A binder for this site must solve a mixed chemical problem: the target's helices present greasy methionine, leucine and isoleucine side chains among charged glutamates, lysines and arginines. Covering the former must not leave the latter buried without partners.

The target is a DUF433 domain-containing protein from Anaerolineales: MTQQIQVTLVSGAPIKGLVESALRSELKMIELSLGKVERVLKAFEQKYGMNTIEFYRRLTEDELQETLDFIEWAGEYKTLLRLQEKRRALQEIQFAN

The binder is a nanobody, numbered sequentially along its chain, that starts as: DVQLVESGGGVVQPGGSLRLSCVASGYTSNFVFYGWYRQAPGKEREKVAHIYYDGSTWYADSAKGRFTISRDESKNTVYLQMNSLRPEDTAAYYCRADPIYDIPAYWGQGTLVTVSS

Structure prediction before any mutation:
């Protein structure tokens, strides 16, 4: 179900442009964060010769002994998934006028 | 020039609490990542927690339920609230911040935490 919210400024200034600019800025920062996470994941993949999806499956199925690197790798993967979900949610926002 | 300065370390009894702070100074547009790391004598450095710009957090199992990372964007500061401290938490704690550009991360010089009876 579509959620709608009403936003008003106490000053009465036009709010649509301000809100759109803030959302574009937030989306840009999420995209930069995704880039950072993806570079960290790629570095782990290159170090261990295994793609992240296969790594995570093996870790969660107890095929791998946890190391500090593996704990960090798994954490970055979970962060990637969360950031992707947030990006998608922000991209779905539509303005009603 | 960017500098990270940690504070809030000290000596506490087991079960005590400390709040670490890391203040970033110097010109920068934003950091996309902050991390707290620790290193006990004779051990490898380990990541304790991180927070991304969007508020996404991660905690090591040794810290979950006891430590909380947070940040104050208006003060360019990241915090680590440490509760229910144990002797094994004794270490030098380091702050890390990654800029939005693909350049090396900044590190603080560390603050010492000692948990002893």
């Amino acid at each position: 179900m579509t959620q709608q919210i009403q936003v008003t400024l106490v000053s009465g200034a036009p709010i649509k442009g301000l809100v759109e600019s803030a959302l574009r800025s937030e989306l840009k920062m999420i995209e930069l964060s995704l880039g950072k996470v993806e570079r960290v994941l790629k570095a782990f993949e290159q170090k261990y010769g295994m793609n992240t999806i296969e790594f995570y499956r093996r870790l969660t199925e107890d095929e791998l002994q946890e190391t500090l690197d593996f704990i960090e790798w798994a954490g970055e993967y979970k962060t990637l998934l969360r950031l992707q979900e947030k990006r998608r949610a922000l991209q779905e926002i539509q303005f009603a006028n | 020039d960017v500098q990270l300065v940690e504070s809030g370390g000290g000596v506490v009894q087991p079960g005590g609490s400390l709040r670490l702070s890391c203040v970033a100074s110097g010109y920068t547009s934003n950091f996309v990542f902050y991390g707290w790391y620790r290193q006990a004598p004779g051990k490898e450095r380990e990541k304790v927690a991180h927070i991304y710009y969007d508020g996404s957090t991660w905690y090591a199992d040794s810290a979950k339920g006891r430590f909380t990372i947070s940040r104050d964007e208006s003060k360019n500061t990241v915090y680590l609230q440490m509760n229910s401290l144990r002797p094994e938490d004794t270490a030098a704690y380091y702050c890390r911040a990654d800029p939005i550009y693909d350049i090396p991360a900044y590190w603080g010089q560390g603050t010492l935490v000692t948990v002893s009876s």

All structures and binding effects here are computed rather than measured, and may be mistaken. Each step mutates the baseline, the best design so far, beginning with a sequence that has no reliably modelled position on the target.

Problem: Is Ser56Asn/Arg96Gly expected to increase the binder's affinity for the target?

Solution: No; a decrease is expected. The mutations put an amide in the CDR2 loop and remove a positive charge from CDR3. Neither design docks reliably, so contacts cannot explain the difference.

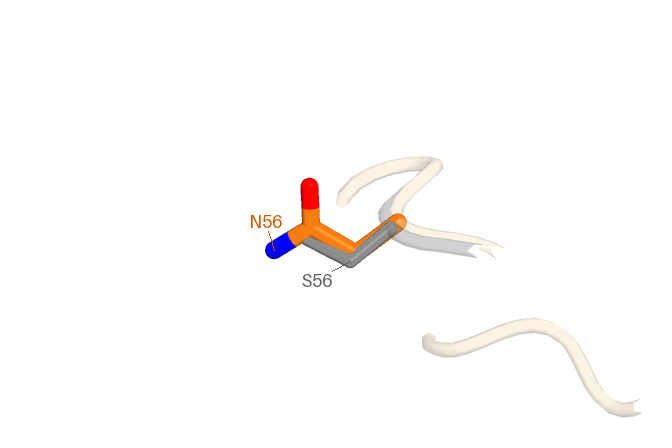
Ser56Asn, with the old binder overlaid on the new pose and no target residue near enough to draw; close-ups show old side chains gray, new ones orange and target residues blue. Each close-up shows one of several predicted models, with close polar atoms joined by dashes; the text follows the consensus of the predictions, so the two can differ.

Problem: Would Tyr53Arg/Ser56Gly tighten or loosen the predicted grip on the target?

Solution: Loosen it. CDR2 trades an aromatic ring for a positive charge and loses a small hydroxyl side chain. Its placement remains uncertain.

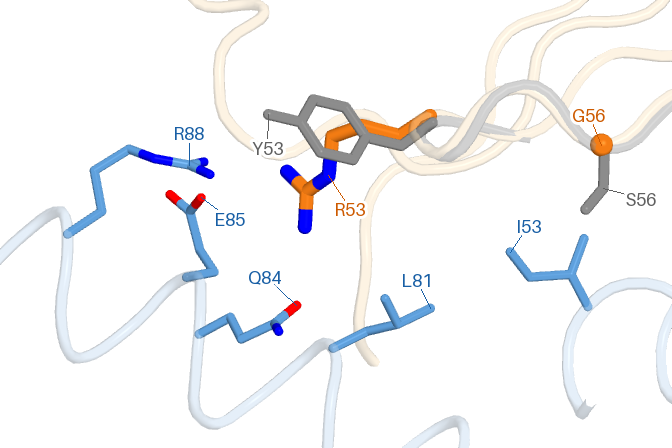
Tyr53Arg/Ser56Gly, overlaid on the new pose, near target Ile53, Leu81, Gln84, Glu85 and Arg88.

Problem: Is the Tyr53Trp/Ile100Ser variant predicted to bind worse?

Solution: Yes, worse. CDR2 gains a larger ring and CDR3 loses a hydrophobic side chain, with no trustworthy interface to show which matters.

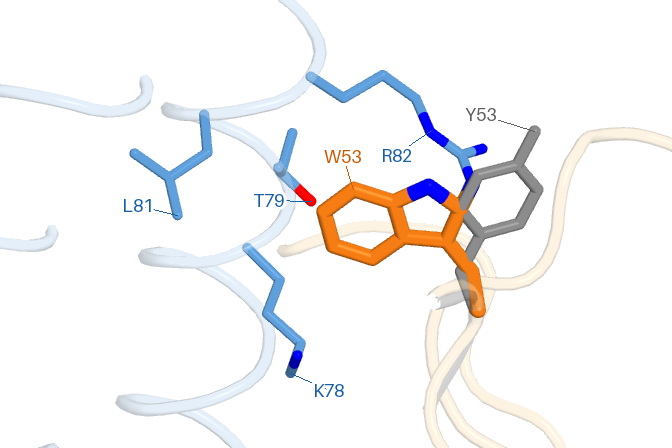
Tyr53Trp, overlaid on the new pose, near target Lys78, Thr79, Leu81 and Arg82.

Problem: Does Tyr53Arg/Asp54Ile strengthen the modelled hold on the target?

Solution: No, it gets weaker. Adding arginine and removing aspartate makes CDR2 more positive, but the docking is still too uncertain to suggest a cause.

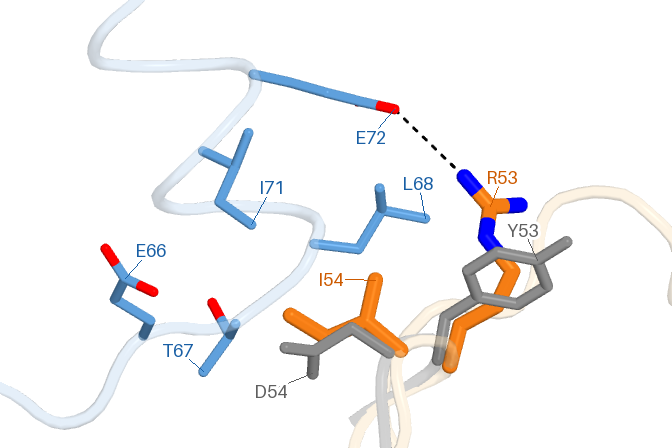
Tyr53Arg/Asp54Ile, overlaid on the new pose, near target Glu66, Leu68, Ile71 and Glu72.

Problem: Is Tyr34Met/Ile100Val expected to raise affinity?

Solution: Yes, an increase is expected, and a definite binding pose emerges. Val100 in CDR3 rests against target Met29 and Leu32, a hydrophobic patch suited to a small branched side chain. Met34 in CDR1 makes no lasting target contact, though it might influence loop shape. Their contributions cannot be separated, and both enter the baseline.

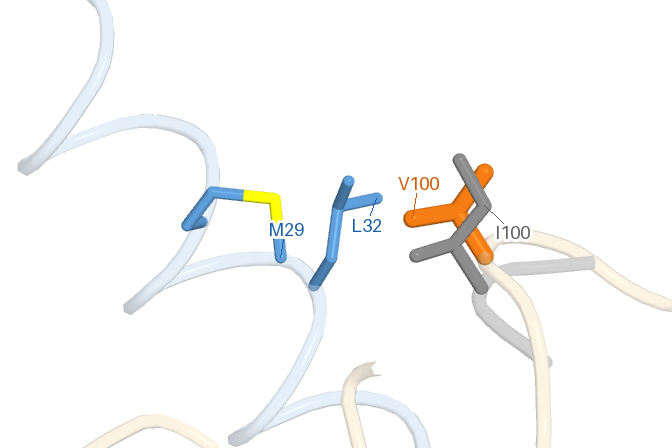
Ile100Val beside target Met29 and Leu32.

Problem: Would Trp58Tyr/Pro99Gly tighten or loosen the predicted grip?

Solution: Loosen it greatly, leaving no dependable pose. In the baseline, CDR2's Trp58 lies against target Glu72, and tyrosine offers less surface. Pro99 has no consistent target contact, but replacing rigid proline with glycine may let CDR3 move too freely.

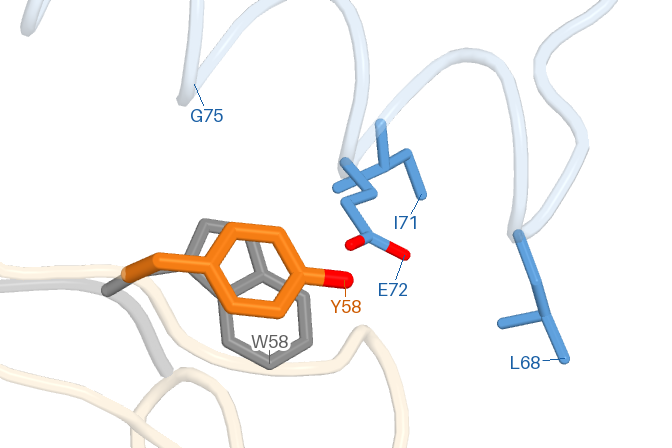
Trp58Tyr beside target Leu68, Ile71, Glu72 and Gly75.

Problem: Is the Val32Trp/Tyr52Met variant predicted to bind worse?

Solution: Yes, far worse, and its placement becomes uncertain. CDR1's Val32 fits against target Leu32 and Ser33, where tryptophan may be too bulky. CDR2's Tyr52 touches target Lys36, Val37, Glu76 and Thr79 and hydrogen-bonds to Glu76. Methionine supplies neither its ring nor its hydroxyl.

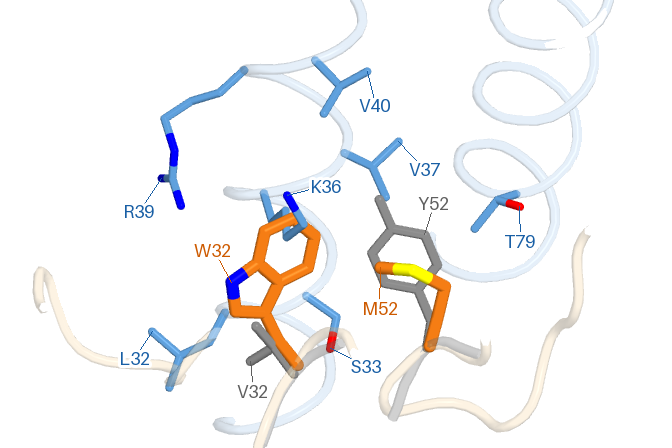
Val32Trp/Tyr52Met, placed on the baseline pose, near target Leu32, Ser33, Lys36, Val37 and Thr79.

Problem: Does Val32Ile/Tyr53Arg strengthen the modelled hold?

Solution: No, it becomes much weaker, with no settled pose. Binder Tyr53 covers target Glu26, Met29 and Ile30 and hydrogen-bonds to Glu26. Arginine could in principle pair with that glutamate, but may suit the hydrophobic neighbours poorly. Isoleucine's extra carbon might also crowd target Leu32 and Ser33.

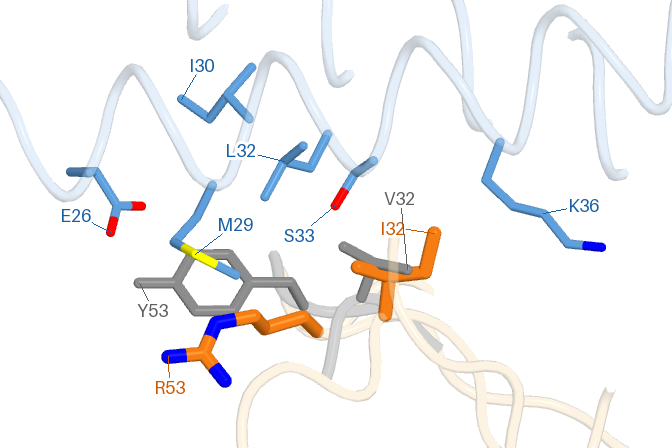
Val32Ile/Tyr53Arg beside target Glu26, Met29, Ile30, Leu32 and Ser33.

Problem: Is Asp98Leu/Tyr101Phe expected to increase affinity?

Solution: No; little change is expected, although the binder sits differently. In CDR3, Asp98's salt bridge to target Lys36 gives way to a leucine grazing target Glu76. The ring at binder position 101 moves from target Leu32 to Met29. The new arrangement may compensate for the lost charge pair. The baseline stays.

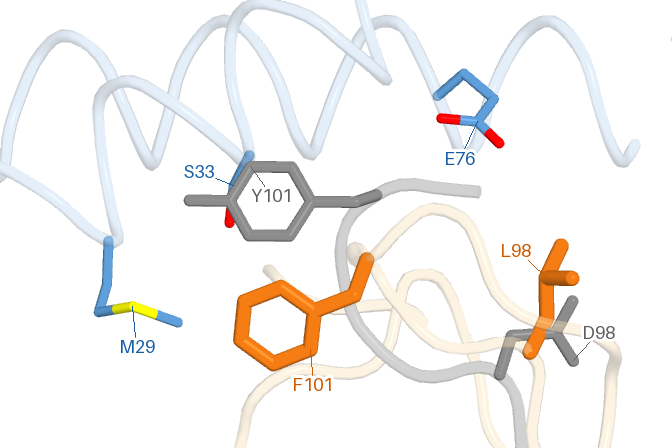
Asp98Leu/Tyr101Phe, overlaid on the new pose, near target Met29, Ser33 and Glu76.

Problem: Would Val32Gln/Tyr53Val tighten or loosen the predicted grip?

Solution: Loosen it sharply, and the docking becomes unreliable. Glutamine brings a longer, polar side chain toward target Leu32, while valine may be too short to cover target Met29 and Ile30 as tyrosine does.

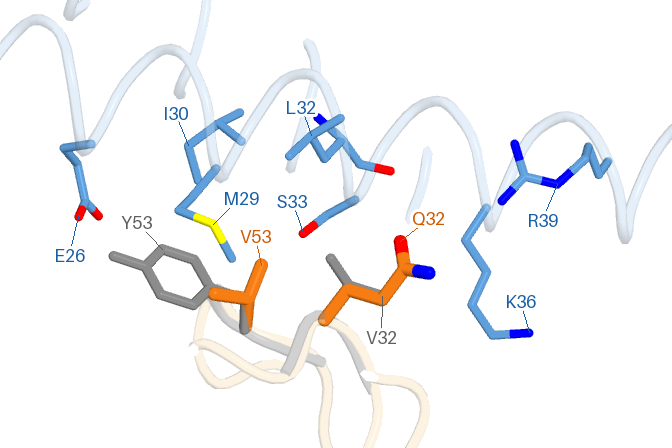
Val32Gln/Tyr53Val, placed on the baseline pose, near target Glu26, Met29, Ile30, Leu32 and Ser33.

Problem: Is the Asp54Gln/Val100Gly variant predicted to bind worse?

Solution: Yes, much worse, without a credible pose. Binder Asp54 lies against target Leu83 and Lys86, holding the lysine through a salt bridge and a backbone hydrogen bond. Neutral glutamine cannot keep the charge pair, and glycine removes the side chain covering target Met29 and Leu32. Either loss could be responsible.

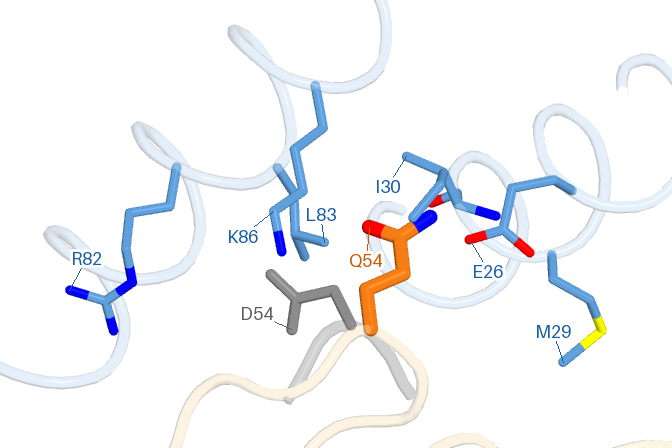
Asp54Gln, placed on the baseline pose, near target Glu26, Met29, Ile30, Leu83 and Lys86.

Problem: Does Tyr52Phe/Tyr53Phe strengthen the modelled hold?

Solution: No, it weakens greatly and the pose is no longer secure. Both rings remain, but lose the hydroxyls that can bond to target Glu76 and Glu26, respectively. This suggests that at least one tyrosine offers more than hydrophobic surface, without showing which.

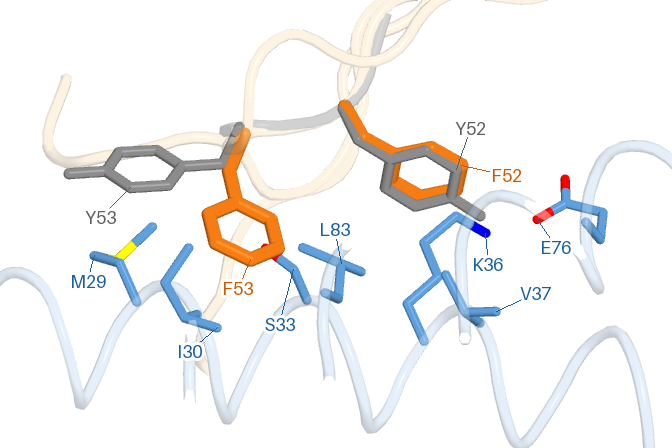
Tyr52Phe/Tyr53Phe, placed on the baseline pose, near target Met29, Ile30, Lys36, Val37 and Glu76.

Problem: Is Val32Trp/Tyr52Gly expected to raise affinity?

Solution: No; a large decrease is expected, with no clear docking position. Glycine gives up Tyr52's ring contacts and its bond to target Glu76. Tryptophan's added bulk near target Leu32 apparently cannot make up for them, and may itself interfere.

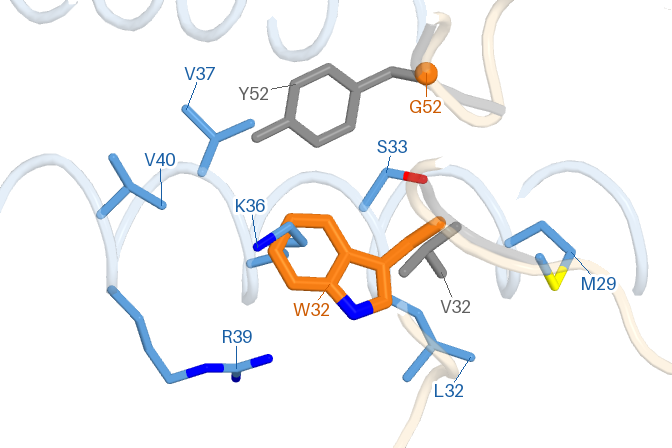
Val32Trp/Tyr52Gly, placed on the baseline pose, near target Leu32, Ser33, Lys36 and Val37.

Problem: Would Ser56Phe/Arg96Tyr tighten or loosen the predicted grip?

Solution: Loosen it considerably, leaving the pose in doubt. Binder Ser56 hydrogen-bonds to target Arg82, which phenylalanine's side chain cannot do. Binder Arg96 sits near the similarly charged target Lys36, but any relief from removing that repulsion seems outweighed.

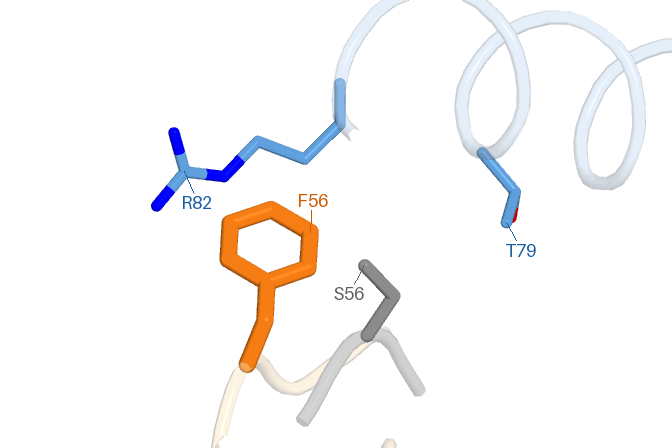
Ser56Phe beside target Thr79 and Arg82.

Problem: Is the Phe33Leu/Ser56Gly variant predicted to bind worse?

Solution: Yes, far worse, and it docks unreliably. CDR1's Phe33 leans on target Lys36, whose hydrocarbon stem may suit a flat ring better than leucine. Glycine also removes the serine hydroxyl near target Arg82.

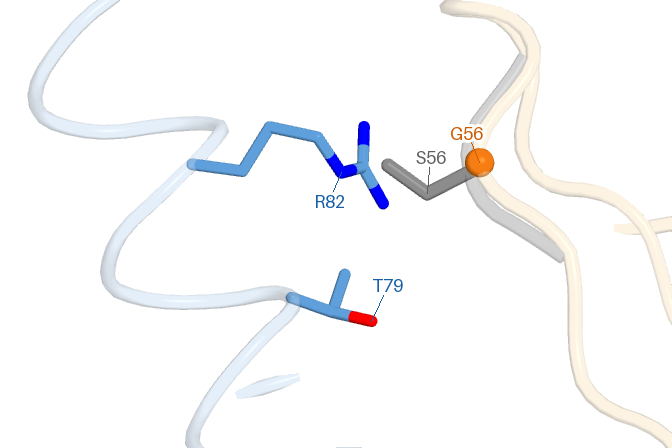
Ser56Gly beside target Thr79 and Arg82.

Problem: Does Tyr52Leu/Ser56Glu strengthen the modelled hold?

Solution: No, it gets much weaker, with no firm placement. Glutamate looks like a natural partner for target Arg82, but may be too long to replace serine there. Leucine, like the other substitutes for Tyr52, cannot offer a hydroxyl to target Glu76.

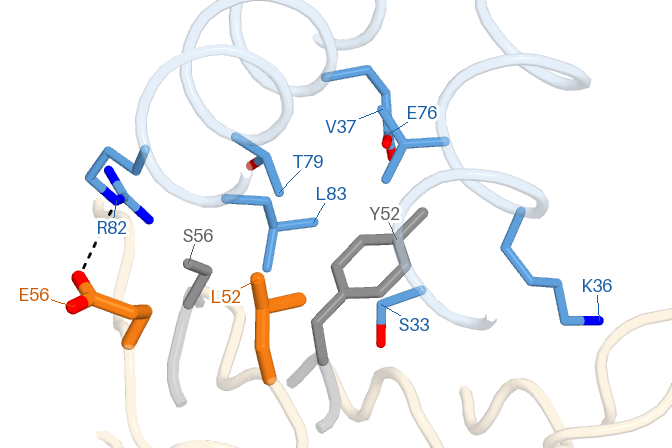
Tyr52Leu/Ser56Glu beside target Lys36, Val37, Glu76, Thr79 and Arg82.

Problem: Is Tyr53Leu/Tyr101Asp expected to increase affinity?

Solution: Yes, a large increase is expected, and both mutations are kept. Binder position 53 gives up target Glu26 and Ile30; the leucine instead nestles against Met29 and Leu32 and makes a backbone hydrogen bond with target Ser33. Asp101 has no persistent target contact, so Leu53 may be taking over the hydrophobic surface that Tyr101 covered. Neither mutation can be credited alone.

Elsewhere, binder framework residues Glu44 and Glu46 now touch target Leu68, and binder Lys47 lies against target Glu72 without its former salt bridge to it. Binder Val32 leaves target Ser33, and binder Phe33 leaves target Lys36.

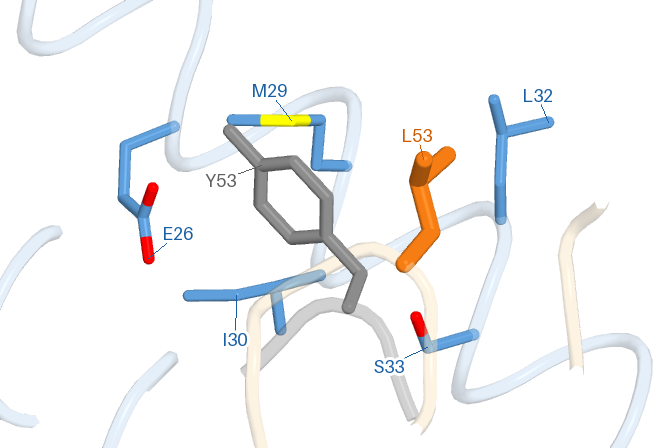
Tyr53Leu beside target Glu26, Met29, Ile30, Leu32 and Ser33.

The best design carries Tyr34Met/Tyr53Leu/Ile100Val/Tyr101Asp, has a confidently modelled interface, and is predicted to bind far better than the start: DVQLVESGGGVVQPGGSLRLSCVASGYTSNFVFMGWYRQAPGKEREKVAHIYLDGSTWYADSAKGRFTISRDESKNTVYLQMNSLRPEDTAAYYCRADPVDDIPAYWGQGTLVTVSS

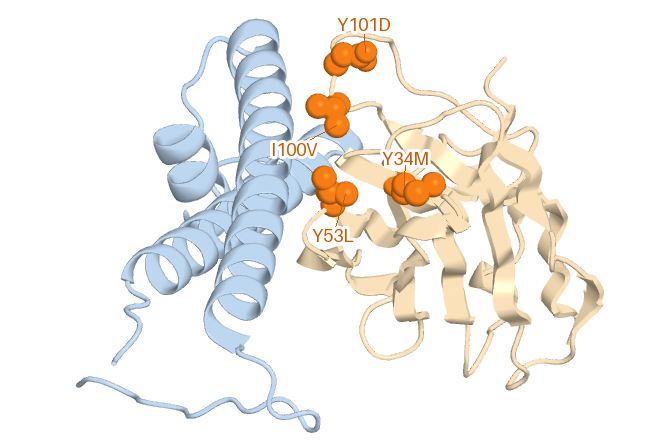
The final complex, with the target pale blue, the binder pale orange and side chains that differ from the start as orange spheres.

The predictions favor a binder centred on CDR2. Tyr52 lays its ring among target Ser33, Lys36, Val37 and Thr79 and hydrogen-bonds to Glu76. Leu53 covers target Met29 and Leu32, with compact Val32 also against Leu32. Negative side chains meet the target's lysines, Asp54 at Lys86 and Asp98 at Lys36, although the latter pairing can be traded for another pose.

Around this centre, binder Trp58 covers target Ile71 and Gly75, His50 hydrogen-bonds to target Thr79, and Val100 makes a backbone hydrogen bond with target Arg39. The framework reaches target Leu68, and its Lys47 forms a salt bridge with target Glu76. Like charges remain close together, binder Asp54 by target Glu26 and binder Arg96 by target Lys36, yet no variant replacing either improves the prediction.

The predictions discourage replacing Tyr52, enlarging Val32, removing Asp54's charge, putting arginine at position 53, or introducing glycine into these loops. Because every step pairs mutations, these remain inferences about individual positions.